# Designing a minibinder against ribonuclease VapC

Target, ribonuclease VapC: MSETLVVDSFALVSLFHKEPGWEKVRAALYEQQRAGTKAFLNWVNWGEFFYIVKRKVGAARAAEALHLLEQLPIEPVAIDLPLVREAAEIKSEHAVSCADAFCIATARRLSGTVLTSDPEFHAVEHLIHVRWLTKQRNHSP

Starting minibinder, 67 residues: MSEKERRKLYTKLFFAIMQLQYEIEKSGKDEEKYKELSKMLKYVWDYSDKLDIEEIEKLLKIVRKMA

Predicted starting complex, target first:
Amino acid sequence: MSETLVVDSFALVSLFHKEPGWEKVRAALYEQQRAGTKAFLNWVNWGEFFYIVKRKVGAARAAEALHLLEQLPIEPVAIDLPLVREAAEIKSEHAVSCADAFCIATARRLSGTVLTSDPEFHAVEHLIHVRWLTKQRNHSP
Amino acid sequence: MSEKERRKLYTKLFFAIMQLQYEIEKSGKDEEKYKELSKMLKYVWDYSDKLDIEEIEKLLKIVRKMA
């Protein structure tokens, strides 16, 4: 049974900017492509990806990034009231950002694994499965 | 030539580089080629809004020959 992946905005930022862990994002997306499946990204985390990239590289390159994102094996997840309610419950009970609460809620809805480097997700590993992007592979101990 | 055509070719180039890097990473061979592709991918991303069709096609040919 293939693993259902949920990506957060920083996983995608890392892919485009070659930040630590980007190779694991690349590998995970090629796993999805070969399997004929898609990873998932809710519209809140999509918006977060866009404004982060736009701040980093400006509007023209951010538009190119959105076009590239359209070609990745990633399925958008709609924001509906049940998702908002679950994200709110998570936010009320855990020290995570609002955007992270939506990512967690998405993963719970889909019984998915979150692909992330955000250390805030350590506090919620009892709620969801996490595939960590960052390890100390890029620097010698 | 239209911006649509440029964008389509650019997207093809970007993913051709990433795909080849992934294949090299899986094989564990040819670290030098991997590093060259990393430099190319950085260049292609840093100049994503400024590469014209001619340069994109040239780079795509290079990547395909490296495959």

The site on VapC is mostly helical. Target Leu15, Phe16, Leu68 and Leu72 form a hydrophobic patch, bordered by Arg26 and Tyr30 on one side and Arg61, Glu64, His67 and Gln71 on another. The binder meets this surface with its first two helices and the loop that follows. All structures and binding outcomes here are computational predictions, and none has been measured.

## Design 1

How does binding respond to Q21W + Y22W?

Result: Predicted binding is severely impaired, so the starting design stays. In the binder's first helix, Gln21 hydrogen-bonds to target Arg26 and Tyr22 rests against target Ala27 and Tyr30. The variant cannot be placed reliably, perhaps because adjacent tryptophans are too bulky here.

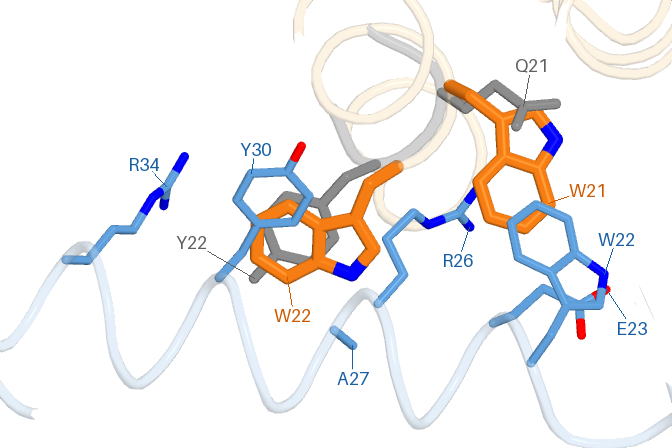
Q21W + Y22W overlaid on the earlier pose near target Arg26, Ala27 and Tyr30, with old side chains gray, new ones orange and target residues blue. Throughout, dashed lines are the polar contacts of just the one model drawn; some don't hold up in repeat predictions, and the text doesn't count them.

## Design 2

Is the effect of Y10R + E23D on affinity positive, negative or null?

Result: Strongly negative in the prediction, with no dependable binding geometry. Binder Tyr10 originally covers target Leu68, while binder Glu23 has no stable partner. Putting a charge against leucine is a plausible cause, though the substitutions are not tested separately.

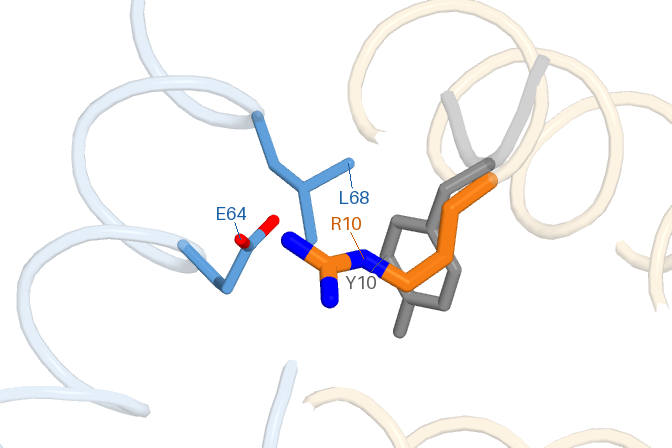
Y10R overlaid on the earlier pose beside target Glu64 and Leu68.

## Design 3

Would E23Q + E25N help or hurt the interaction?

Result: It is predicted to hurt badly, leaving the binder's position uncertain. Both substitutions remove negative charge from the first helix. Binder Glu23 has no lasting contact, but Glu25 forms a salt bridge with target Arg26 that a shorter, neutral asparagine cannot reproduce.

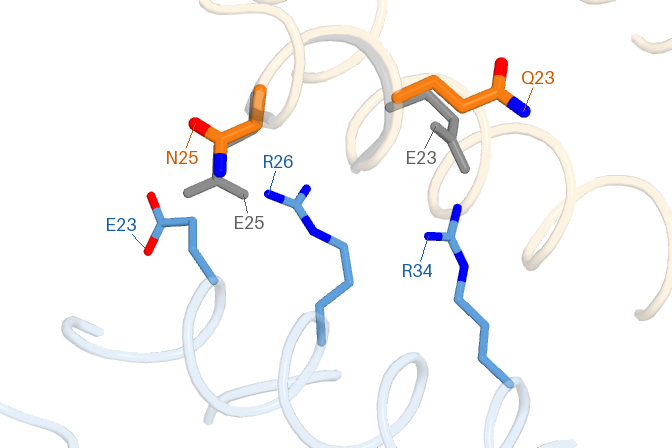
E23Q + E25N overlaid on the earlier pose near target Glu23, Arg26 and Arg34.

## Design 4

Is R7P + D46G worth pursuing for binding?

Result: No, it is expected to bind far worse than the start. Binder Pro7 still touches target His67 but lacks arginine's hydrogen bond. In the second helix, Gly46 offers target Arg61 a backbone hydrogen bond in place of a salt bridge. Proline and glycine may also destabilise their helices, outweighing a new hydrogen bond from binder Tyr22 to target Glu31.

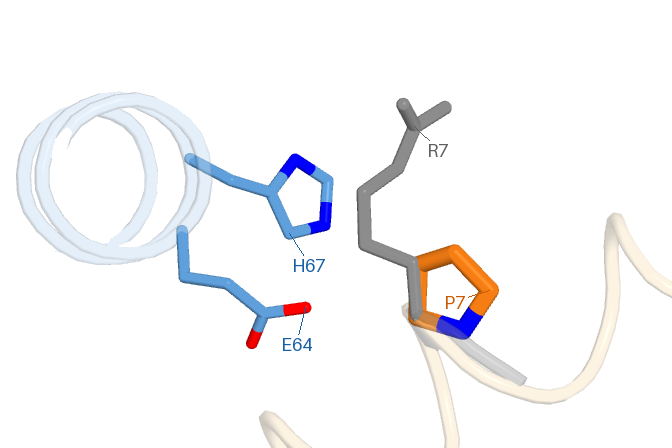
R7P beside target Glu64 and His67.

## Design 5

What is the binding outcome of F15W + Y22F?

Result: Modelled binding is impaired. Binder Trp15 keeps target Gln71 and Leu72 but loses Leu68 and a backbone hydrogen bond to Tyr30. Binder Phe22 retains tyrosine's contacts and adds target Arg26, while binder Met18 leaves target Tyr30. The larger ring at position 15 may fit poorly between the leucines.

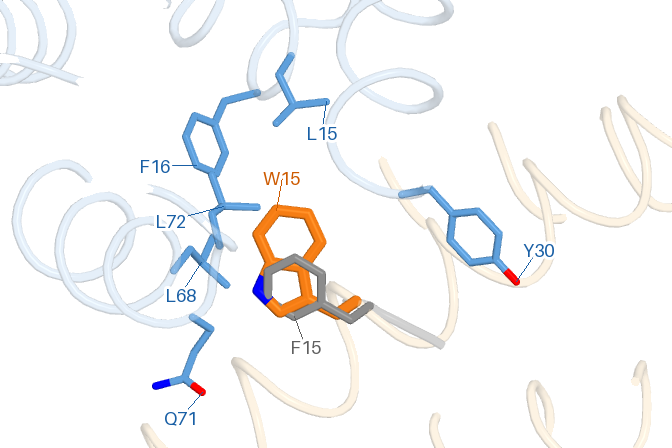
F15W among target Tyr30, Leu68, Gln71 and Leu72.

## Design 6

Does F14Y + Y22H have a positive, negative or null effect on affinity?

Result: About null, as computed, so the starting design remains the best design so far. Binder Tyr14 keeps its ring against target Phe16 and Leu68 and adds a hydrogen bond to target Lys18. The smaller binder His22 holds target Tyr30 but loses Ala27. A gain and a loss may cancel, or both may matter little.

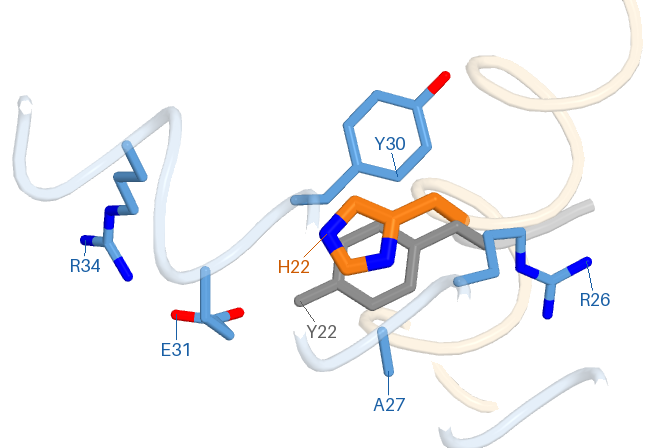
Y22H near target Arg26, Ala27 and Tyr30.

## Design 7

Would F14Y + M18N help or hurt binding?

Result: It is predicted to help, and both substitutions are carried forward. Binder Tyr14 again hydrogen-bonds to target Lys18. Where binder Met18 lay against target Leu15, Arg26 and Tyr30, Asn18 touches and hydrogen-bonds to Arg26, which binder Gln21 now also leans against. An amide may suit this charged border better than methionine, though M18N is never tested alone. Binder Arg7 gains a salt bridge to target Glu64, but does so in designs 5 and 6 too.

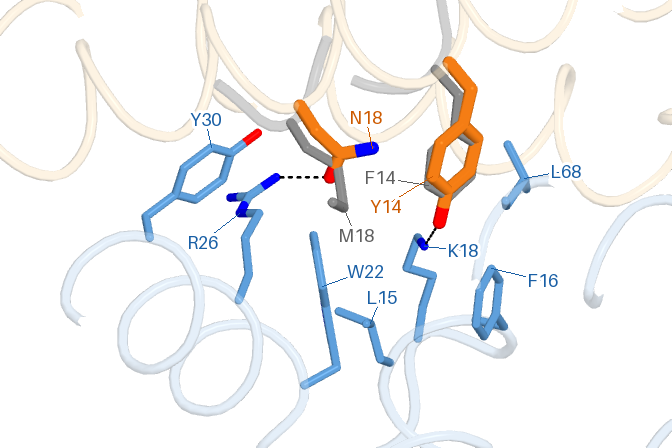
F14Y + M18N among target Phe16, Lys18, Arg26 and Leu68.

## Design 8

Is the Q21Y + E25D variant worth pursuing?

Result: No, its predicted binding is far below that of design 7. Binder Gln21 and Glu25 hold target Arg26 through a hydrogen bond and a salt bridge. No trustworthy arrangement emerges for the variant, but a bulky ring and a shorter acid could both disturb that grip.

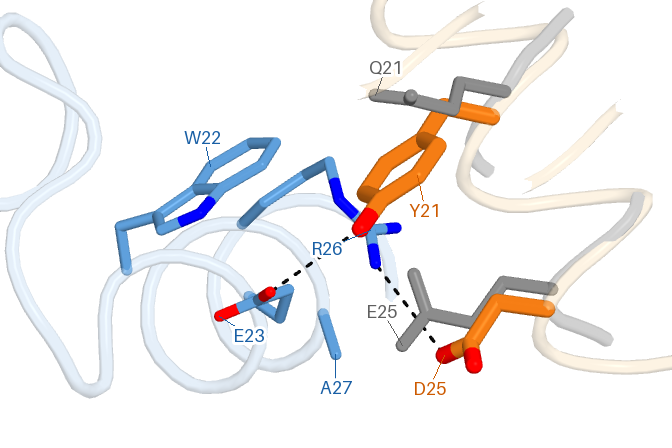
Q21Y + E25D near target Trp22, Glu23 and Arg26.

## Design 9

How does binding fare with F15R + K26H?

Result: It is greatly impaired in the model. Binder Phe15 nestles against target Leu68, Gln71 and Leu72, whereas Arg15 only grazes Tyr30, Gln33 and Gln71. Binder His26 removes a positive charge near target Arg34 but finds no steady partner. Lost hydrophobic packing probably outweighs any relief from repulsion.

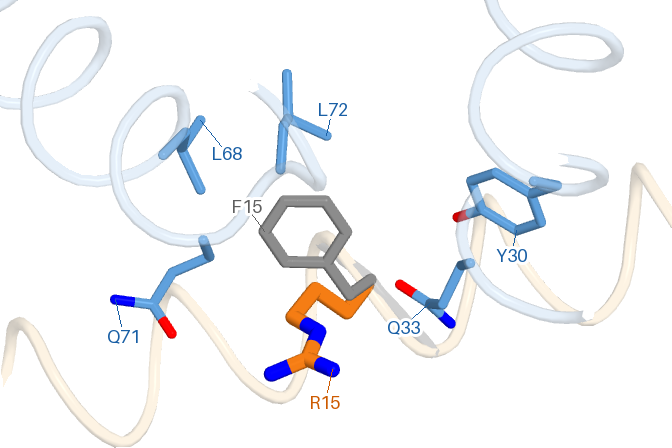
F15R among target Tyr30, Gln33, Leu68, Gln71 and Leu72.

## Design 10

Is R6K + Y22D positive, negative or null for affinity?

Result: The computed effect is strongly negative. Binder Lys6 loses arginine's salt bridge to target Glu64, possibly through shorter reach. Binder Asp22 keeps target Tyr30 and pairs with Arg34, but gives up Ala27. The backbone hydrogen bond between binder Gln19 and target Tyr30 also disappears, along with some loop contacts.

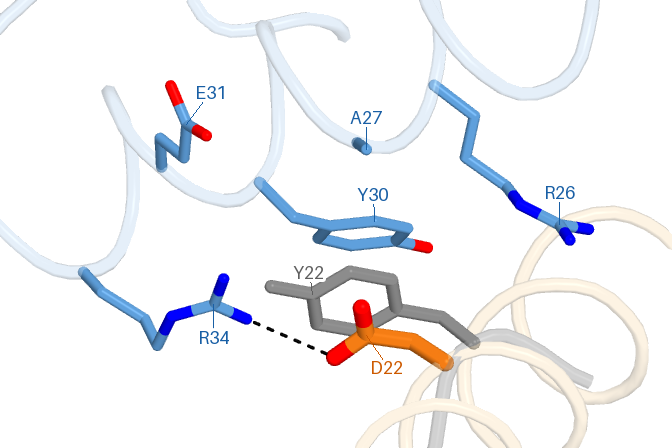
Y22D near target Ala27, Tyr30 and Arg34.

## Design 11

Does Y22I + S48A help or hurt the interaction?

Result: It is expected to hurt greatly. Binder Ile22 keeps target Tyr30 but trades Ala27 for Arg26, and binder Gln19 loses its hydrogen bond to Tyr30. In the loop, Ala48 touches target Glu64 as serine did. This suggests that branched isoleucine is a poor stand-in for a flat ring.

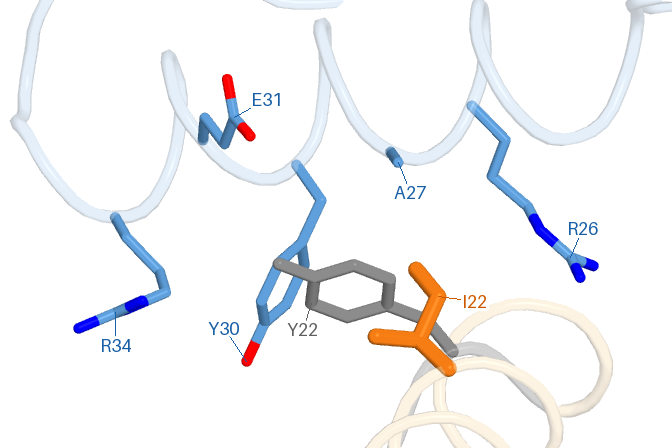
Y22I near target Arg26, Ala27 and Tyr30.

## Design 12

Is F15M + W45F worth taking further?

Result: No, it is predicted to bind far worse. Binder Met15 loses target Leu68. In the second helix, Phe45 still meets target Phe16 and His17 but loses Ala65 and the backbone hydrogen bond to Arg61. It also lacks the indole NH that bonds to the backbone of Phe16. Either substitution could be costly.

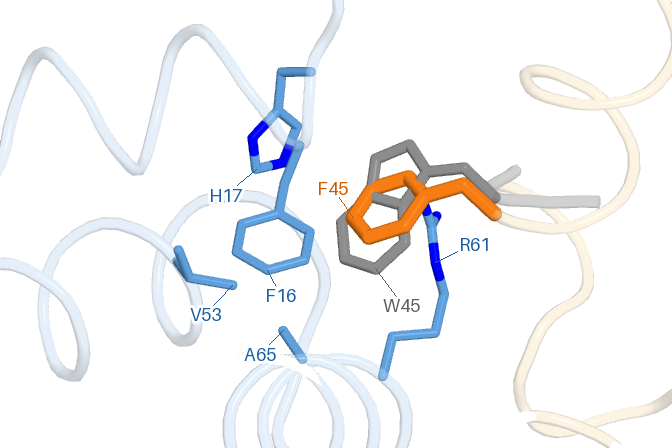
W45F among target Phe16, His17, Arg61 and Ala65.

## Design 13

What does Y22Q + E25D do to binding?

Result: It sharply impairs predicted binding. Binder Gln22 keeps target Ala27 and Tyr30 and adds a hydrogen bond to Arg26. However, binder Asp25 loses the salt bridge to that arginine, and binder Gln19 its hydrogen bond to target Tyr30. Aspartate has the same charge as glutamate but appears too short here.

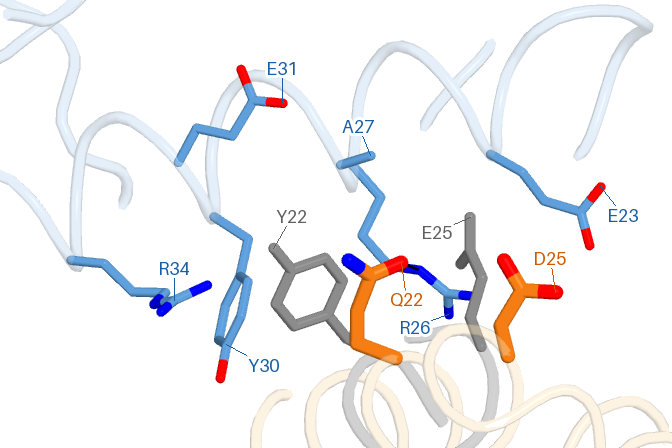
Y22Q + E25D near target Arg26, Ala27 and Tyr30.

## Design 14

Is the effect of T11S + Y14W positive, negative or null?

Result: Positive for predicted affinity, so this replaces design 7 as the best design so far. Binder Thr11 lay against target Leu68 and Gln71, whereas Ser11 hydrogen-bonds to His67 and Gln71. Binder Trp14 gives up the bond to target Lys18 but spreads over Leu15 as well as Phe16 and Leu68. Binder Tyr10 and Trp45 gain packing against target Glu64 and Arg61 respectively, while binder Arg7's salt bridge and some loop contacts go. Broader hydrophobic cover and better polar pairing may both contribute.

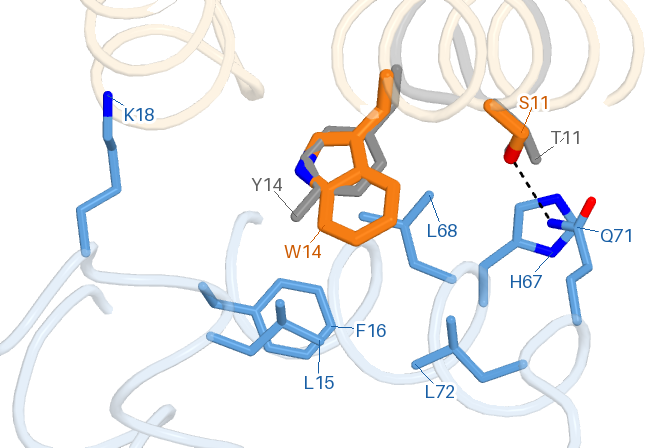
T11S + Y14W among target Leu15, Phe16, His67, Leu68 and Gln71.

## Design 15

Would Y22R + K26A help or hurt?

Result: It hurts modelled binding relative to design 14. Binder Arg22 keeps target Ala27 and Tyr30 and adds Arg26, while binder Ala26 removes a like charge near target Arg34. These contacts do not explain the decline, though a positive charge beside Arg26 may be unfavorable.

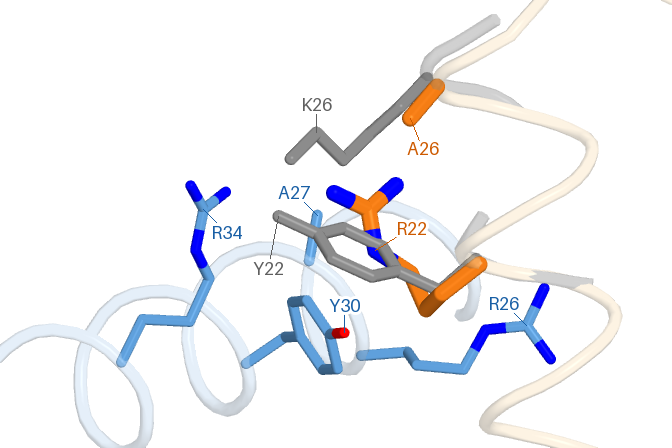
Y22R + K26A near target Arg26, Tyr30 and Arg34.

## Design 16

Is Q21N + W45F worth pursuing for binding?

Result: No, computed binding is far weaker. Binder Asn21 preserves glutamine's contacts with target Arg26, but Phe45 loses target Arg61 and the hydrogen bond to the backbone of Phe16. Binder Asp46 and Tyr34 also lose their bonds to target Arg61 and Arg26 respectively. With design 12, this suggests that tryptophan matters at position 45, although neither isolates it.

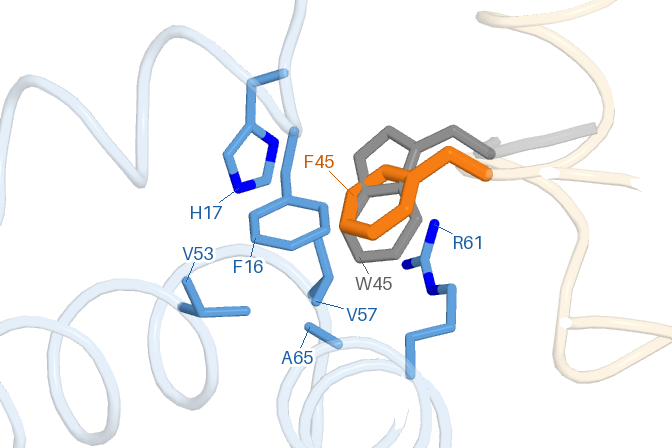
W45F beside target Phe16, His17, Arg61 and Ala65.

## Design 17

What is the binding outcome of Y10V + N18W?

Result: Predicted binding is heavily impaired. Binder Val10 loses target Leu68 and only brushes Glu64. Binder Trp18 reaches target Leu15 and Leu72 but no longer hydrogen-bonds to Arg26. Meanwhile binder Trp14 loses target Leu15 and Phe16, suggesting that tryptophans one helical turn apart compete for room.

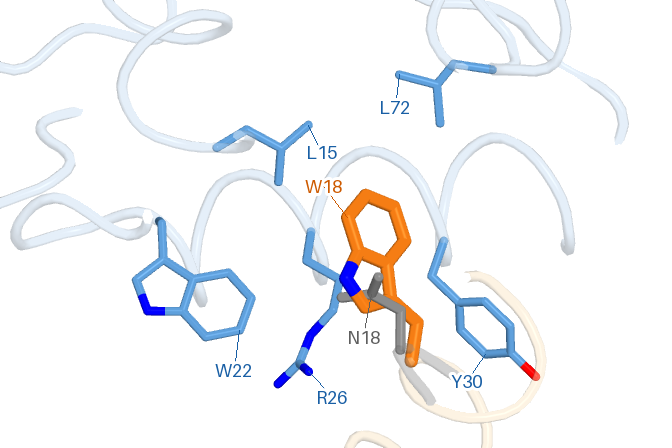
N18W among target Leu15, Arg26 and Leu72.

## The final design

Design 14 is the best overall. It differs from the start by T11S + F14W + M18N and is predicted to bind far better, with a confidently modelled interface.

Final sequence: MSEKERRKLYSKLWFAINQLQYEIEKSGKDEEKYKELSKMLKYVWDYSDKLDIEEIEKLLKIVRKMA

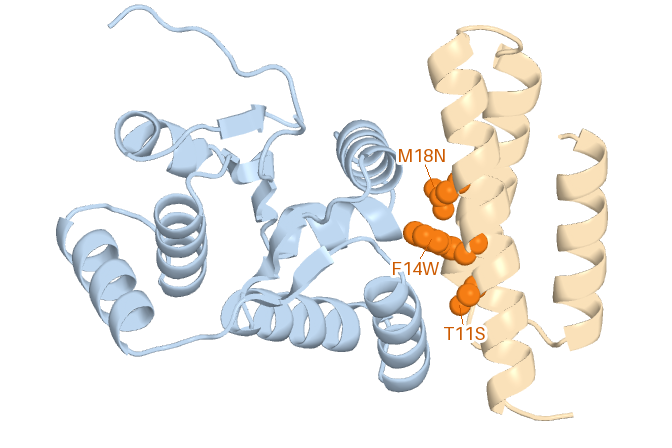
The final complex, with the target pale blue, the binder pale orange and the side chains changed from the start as orange spheres.

## What does VapC want from a binder?

The predictions favor an aromatic core: binder Tyr10, Trp14 and Phe15 around target Leu68, and binder Trp45 hydrogen-bonding to the backbone of target Phe16. At the borders they favor polar side chains of suitable reach, with binder Ser11 meeting target His67 and Gln71, and binder Asn18, Gln21 and Glu25 surrounding target Arg26. The favored design also keeps the flat ring of binder Tyr22 against target Ala27 and Tyr30, and salt bridges from binder Arg6 and Asp46 to target Glu64 and Arg61.

Because the substitutions come in pairs, preferences at single positions are inferences. The predictions argue against charged or smaller residues in the aromatic core, extra bulk at binder positions 15, 18 and 21, a shortened side chain at 25, and proline or glycine within the contacting helices.